Interviewer: The target is a RepB family plasmid replication initiator protein from Bacteroidota.

Its sequence: MKAASLAIIKHELSTLPQKELLKLCVRLARYKTENKELLTYLLFESGDEAGYIKSVKDDVALQFREINITHLYFARKSIRKILKNINKFIRYSGSKQTEAELLIFFCTELKSSGIHYQSVTSLSNLYKNQLLKISKAISGLHEDLQHDYFEELKGL

The starting minibinder: MSEEEKRYLLRQIDEAIDQLEIRVDAAEDRIEAGIDPREAAEEARRLKGMIKALMQLEREIRAL

The two are predicted to dock like this:
Amino acid sequence: MKAASLAIIKHELSTLPQKELLKLCVRLARYKTENKELLTYLLFESGDEAGYIKSVKDDVALQFREINITHLYFARKSIRKILKNINKFIRYSGSKQTEAELLIFFCTELKSSGIHYQSVTSLSNLYKNQLLKISKAISGLHEDLQHDYFEELKGL
Amino acid sequence: MSEEEKRYLLRQIDEAIDQLEIRVDAAEDRIEAGIDPREAAEEARRLKGMIKALMQLEREIRAL
């Protein structure tokens, strides 16, 4: 069976009573953890994007402080996991400004971590890739936001 | 062997471990996404075995 287009799905959903829409949303949340987390963002976090960003930054800062920097294998794995989580939180928001904020913060924390990331091939590449993603995200913002974010990017 | 040769060899082994870790992460992402998860799990296990062997080799070289 092939999936209907988003336009068709939207039309059919618009015909349903509220109780049936609730059942569908709950079933989608049960189907995958990612759906449950996205719905959590939409219901409880999307109305306060600044608070969402702050909460994620606080968690990331704690995760960086817990990295075992004396064992390179564990540090590399921890850094990659932190970034994987950040990318997930960015996807839930869908905001380019949130992407810029969180990736700039990630790079800042990595630079101040004491980890010699530039001497490790995978971490050096990972860092450079974030700089490119930040630049692209800033370019998609309203012009009055771009200058300050590009200045922050220059400091990385 | 000289200390310089030992450091060079250990650096090359660590680079190999670093590359294998990236492949482990890719396999684990496939498991999470449900893309050929049995094959991806077997691949991750093989790669982790290679990493373990290289870490053992590092220990032996440091003892020289």

Designer: Every structure and outcome here is a prediction, with no measurement behind it.

Interviewer: Can you tell me whether I22Y+D29E+M55L in the binder improves or worsens binding?

Designer: It worsens predicted binding, so the starting design remains the template, the best so far on which each mutant is built. There, binder I22 rests against target S122, D29 forms a salt bridge with target K84, and M55 lies on target Y73. The mutant has no reliable pose, so I can't single out a swap.

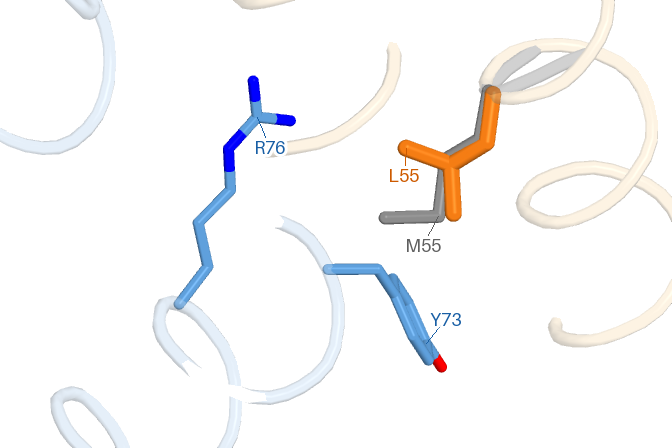
M55L near target Y73 and R76, with the old side chain gray, the new one orange and target residues blue. Each close-up shows one of several predicted models, with close polar atoms joined by dashes; the description keeps to bonds found in a majority of the models.

Interviewer: Claim: D14Y+Q19T+D25A binds better than the template. Agree or disagree?

Designer: Disagree; it is predicted to bind worse. Binder D14 and D25 pair with target R76 and R80 respectively, while Q19 only grazes target T121. The new pose is uncertain, but removing acids that face arginines plausibly costs attraction.

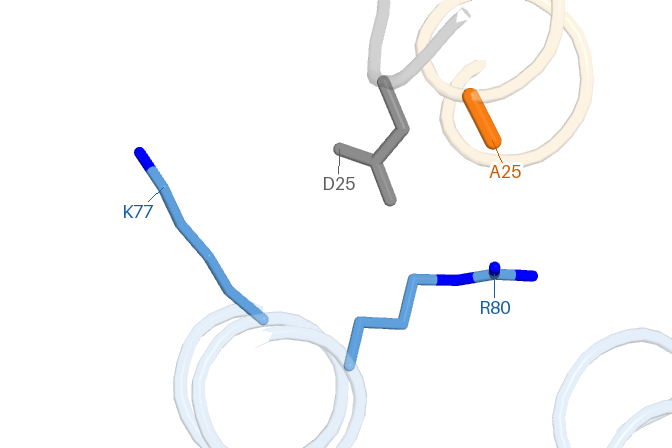
D25A with target K77 and R80.

Interviewer: How does I17M+D25K+E32Q change affinity?

Designer: It probably lowers it, by prediction, and leaves the placement unclear. Binder I17 hardly meets target R76, so I suspect the charge changes. D25K puts a positive group where target R80 has an acidic partner, and E32Q neutralizes a partner of target K84.

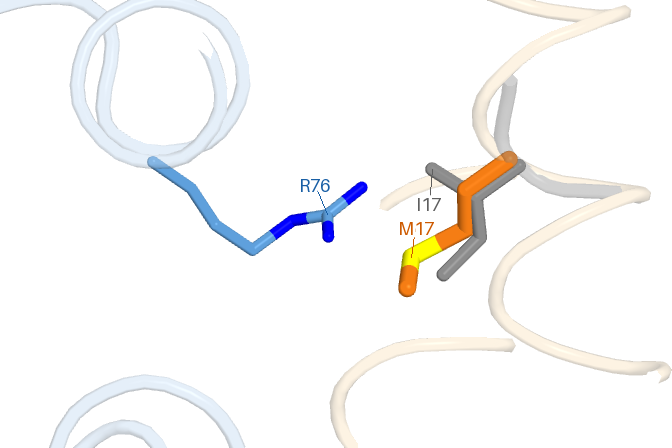
I17M with target R76.

Interviewer: Does E21Q+V24D+A53G+M55L improve or worsen binding?

Designer: It improves predicted binding and becomes the template. Binder E21 forms salt bridges with target R76 and R80. Q21 gives those up but still sits against target Y73 and R76, adding a hydrogen bond to the Y73 backbone. An amide can donate such a bond where a carboxylate cannot, which may help, though no swap is isolated. Binder L55 lies on Y73 as methionine does, and positions 24 and 53 have no lasting target contact before or after.

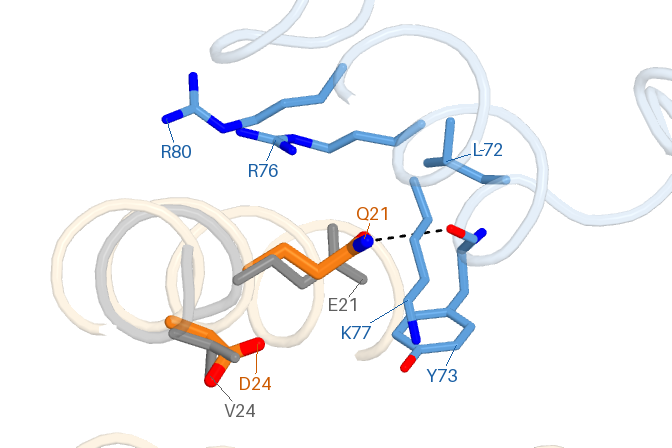
E21Q and V24D with target L72, Y73, R76, K77 and R80.

Interviewer: Claim: D25E+D29N+I51K beats this template. Agree?

Designer: Disagree; modelled binding is far worse, with no dependable pose. In the template, binder D25 pairs with target R76 and R80, D29 pairs with target R80 and K84, and I51 leans on target Y73. Losing an acid and putting a charge in a hydrophobic contact could both hurt.

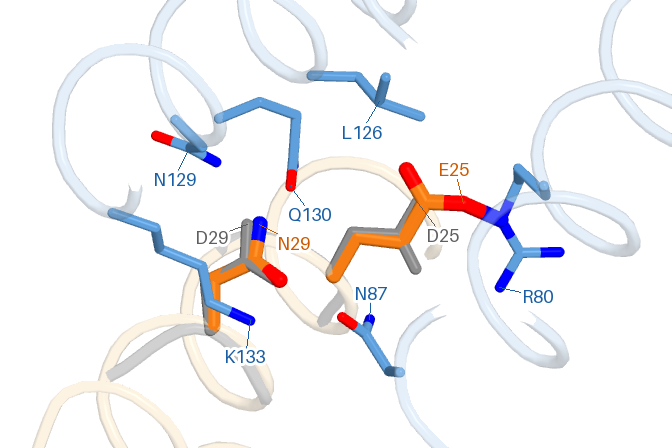
D25E and D29N with target residues including R80, N87 and K133.

Interviewer: What does E15L+I22K+L55Y do to affinity?

Designer: It is expected to lower it sharply. Leucine's side chain cannot keep binder E15's hydrogen bond to target T121. Lysine brings charge to the contact with target S122, and tyrosine adds bulk by target Y73. These are only suspects, since the new contacts are unresolved.

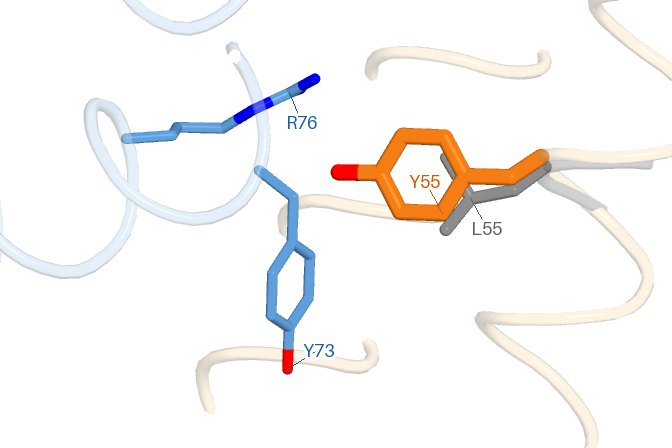
L55Y with target Y73 and R76.

Interviewer: Is binding better or worse with E15Q+L55A+E58K?

Designer: Much worse, as computed, and the binder finds no convincing position. In the template, E15 bonds to target T121, L55 covers target Y73 and E58 brushes target H71. The swaps shrink a hydrophobic side chain and make the binder less negative, which may suit this basic surface poorly.

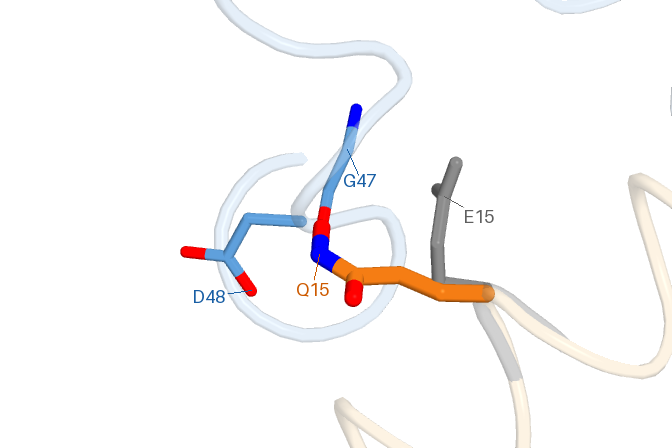
E15Q with target G47 and D48.

Interviewer: Suppose I claim D14S+E32M+L55G is the better binder.

Designer: I disagree; it is predicted to be far weaker. Binder D14 only skims target L72 in this template, but E32 pairs with target K84 and L55 touches target Y73. Methionine cannot form that salt bridge, and glycine may loosen the second helix, though there is no trustworthy pose to confirm either explanation.

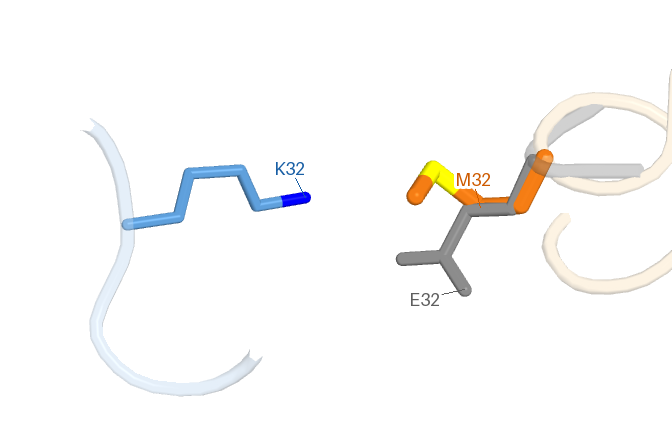
Binder swap E32M with the target's K32.

Interviewer: How does E15L+D18Q+I22W change affinity?

Designer: It lowers predicted affinity. Binder L15 loses the hydrogen bond to target T121. Q18 keeps D18's hydrogen bonds to target S122, including its backbone, but merely rests on target R76 instead of forming a salt bridge. W22 contacts S122 as isoleucine does. The lost polar interactions are the likeliest cause.

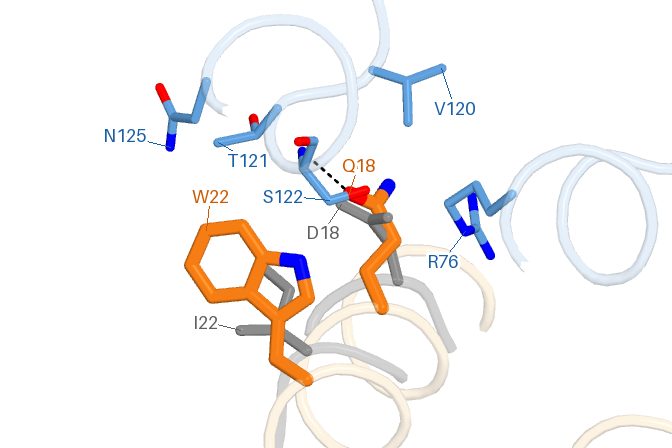
D18Q and I22W with target R76, V120, T121, S122 and N125.

Interviewer: Can you tell me whether I22V+D36E+A44V helps or hurts?

Designer: It helps predicted binding, and these swaps carry forward into the template. The smaller V22 scarcely reaches target S122, while binder position 36, in the loop, and 44, in the second helix, still lack steady target contacts. Elsewhere, binder D25 and E28 gain salt bridges to target K77, although binder K48 also comes near that positive charge. A subtle repositioning may be responsible, but no single swap earns the credit.

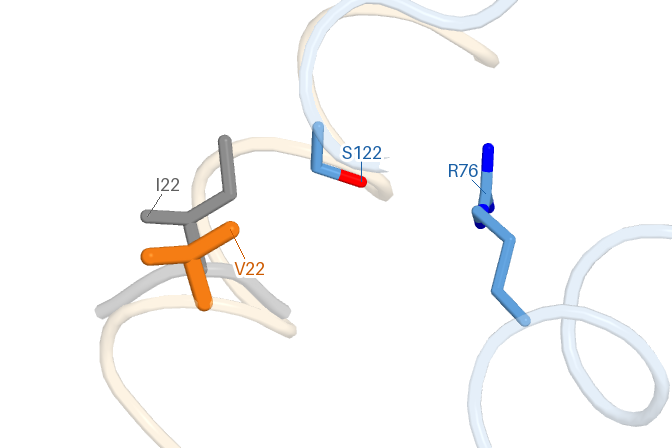
I22V with target R76 and S122.

Interviewer: Claim: E15Q+D18P+Q21S+L55K improves on that template. Agree or disagree?

Designer: Disagree; computed binding is much worse, and the pose is unsettled. In the template, binder E15 bonds to target T121, D18 links target R76 and S122, and Q21 bonds to target R76 and the Y73 backbone. Binder L55 no longer has a steady contact. Proline removes the acid and probably distorts the first helix, while serine may be too short to replace glutamine.

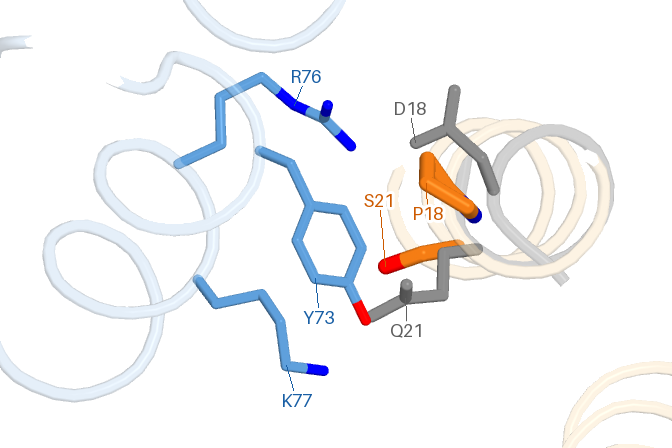
D18P and Q21S with target Y73, R76 and K77.

Interviewer: Where does D18Q+D25N+E28L+L55F take affinity?

Designer: Far down, according to the prediction. It neutralizes binder D18, which pairs with target R76, D25, which pairs with target K77 and R80, and E28, another partner of K77. I can't place the mutant reliably, but lost charge pairing seems a likelier cause than the larger ring at binder position 55.

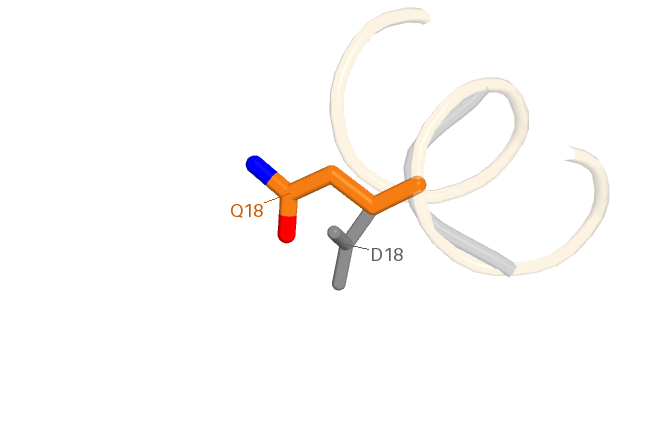
A close view of D18Q on the binder.

Interviewer: Does E15Y+E32Y+I51Y improve or worsen binding?

Designer: It greatly worsens modelled binding. Tyrosines replace the binder's hydrogen-bond partner for target T121, an acidic partner for target K84 and a compact contact with target Y73. The rings may fit poorly and cannot supply the missing charge, though where they settle is uncertain.

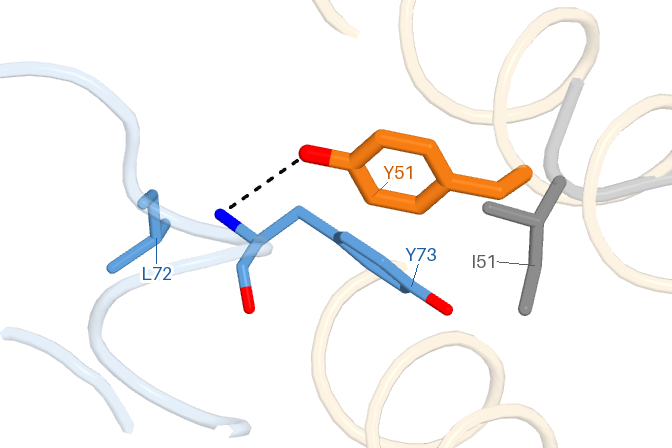
I51Y with target L72 and Y73.

Interviewer: Claim: E15D+I17Q+D25N+E28L binds more tightly. Agree?

Designer: Disagree; it is expected to bind far more weakly, with no clear pose. Binder I17 only grazes target Y73 and R76, and shortening E15 may leave target T121 out of reach. D25N+E28L again removes acids facing target K77 and R80, which points to that pair without isolating it.

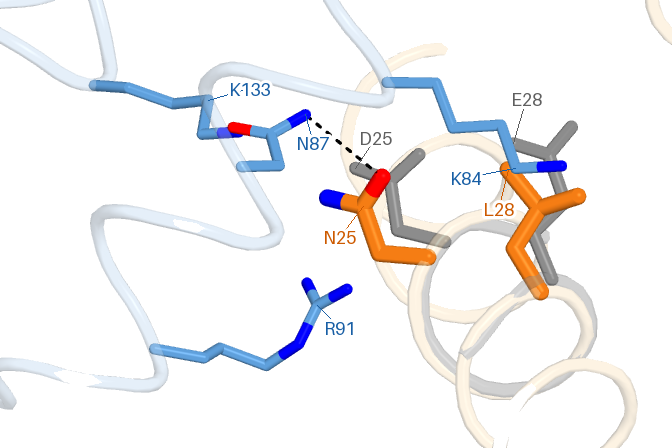
D25N and E28L with target K84, N87, R91 and K133.

Interviewer: How does D14W+E15S+D18E+Q21E affect affinity?

Designer: Predicted affinity drops steeply. Binder D14, D18 and Q21 all engage target R76 in the template, and E15 bonds to target T121. The mutant still offers acids at 18 and 21, yet has no secure placement. I infer that side-chain length and hydrogen bonding may matter alongside charge.

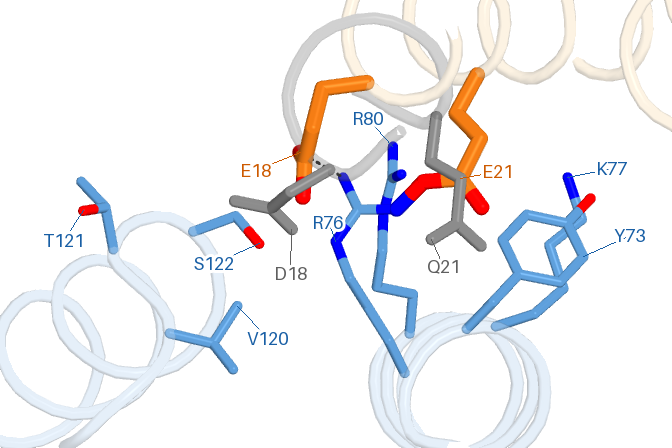
D18E and Q21E with target residues including Y73, R76, R80 and S122.

Interviewer: Can you tell me whether D14W+E15D+D29W strengthens or weakens binding?

Designer: It weakens it greatly, by prediction. Bulky, neutral tryptophans replace the acids paired with target R76 and K84, and the binder's partner for target T121 gets shorter. That could loosen both ends of the interface, although the new arrangement is too doubtful to read.

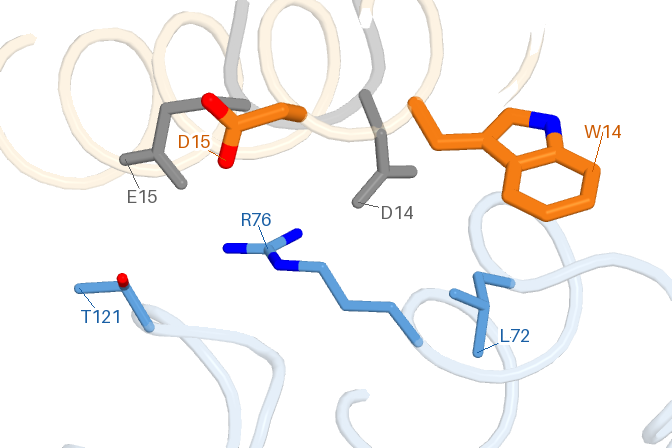
D14W and E15D with target L72, R76 and T121.

Interviewer: Claim: R45A+K52A+I61V is a better binder than the template. Agree or disagree?

Designer: Agree; it is predicted to bind far better and becomes the template. None of these binder positions contacts the target steadily, before or after, though binder E58 gains a hydrogen bond to target H71. The contacts hardly explain so large a gain. Removing positive charges may reduce repulsion from the basic site, and alanine may steady the helix.

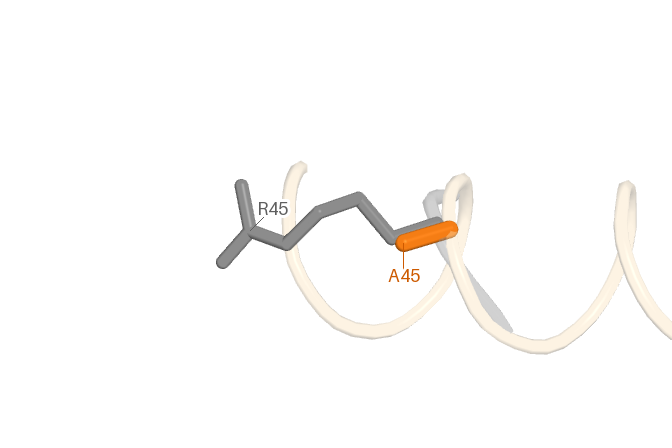
A close view of R45A on the binder.

Interviewer: Which design is best overall?

Designer: That last mutant, which carries E21Q+I22V+V24D+D36E+A44V+R45A+K52A+A53G+M55L+I61V. Its predicted binding is far better than the starting design's, and its interface is modelled with confidence.

Its sequence: MSEEEKRYLLRQIDEAIDQLQVRDDAAEDRIEAGIEPREAAEEVARLKGMIAGLLQLEREVRAL

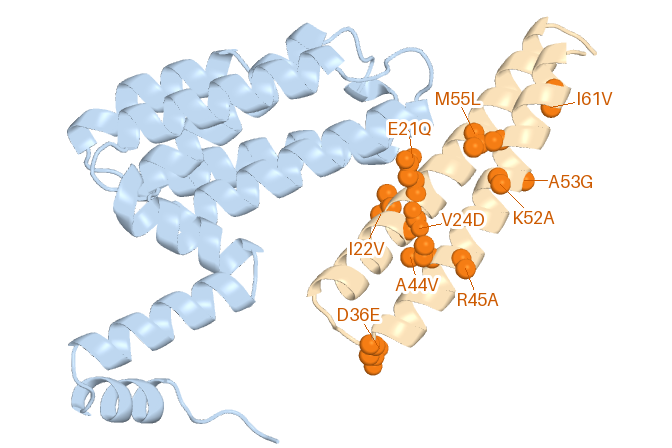
The whole final complex, with the target pale blue, the binder pale orange and side chains that differ from the start as orange spheres.

Interviewer: What does this target want from a binder?

Designer: The predictions favor an acidic stripe along the binder's first helix: D14 and D18 for target R76, D25 for target R80, E28 for target K77, and D29 and E32 for target K84. Hydrogen bonds accompany it, from binder E15 to target T121, D18 to target S122, and the neutral amide of Q21 to target R76 and the Y73 backbone. On the second helix, they favor hydrophobic I51 against target Y73 and E58 beside target H71, with fewer positive charges nearby.

Because the swaps come in groups, rules for single positions remain inferences. Still, the predictions lean against neutralizing the acidic stripe, adding lysines or bulky aromatics to the binding face, and putting proline in the first helix.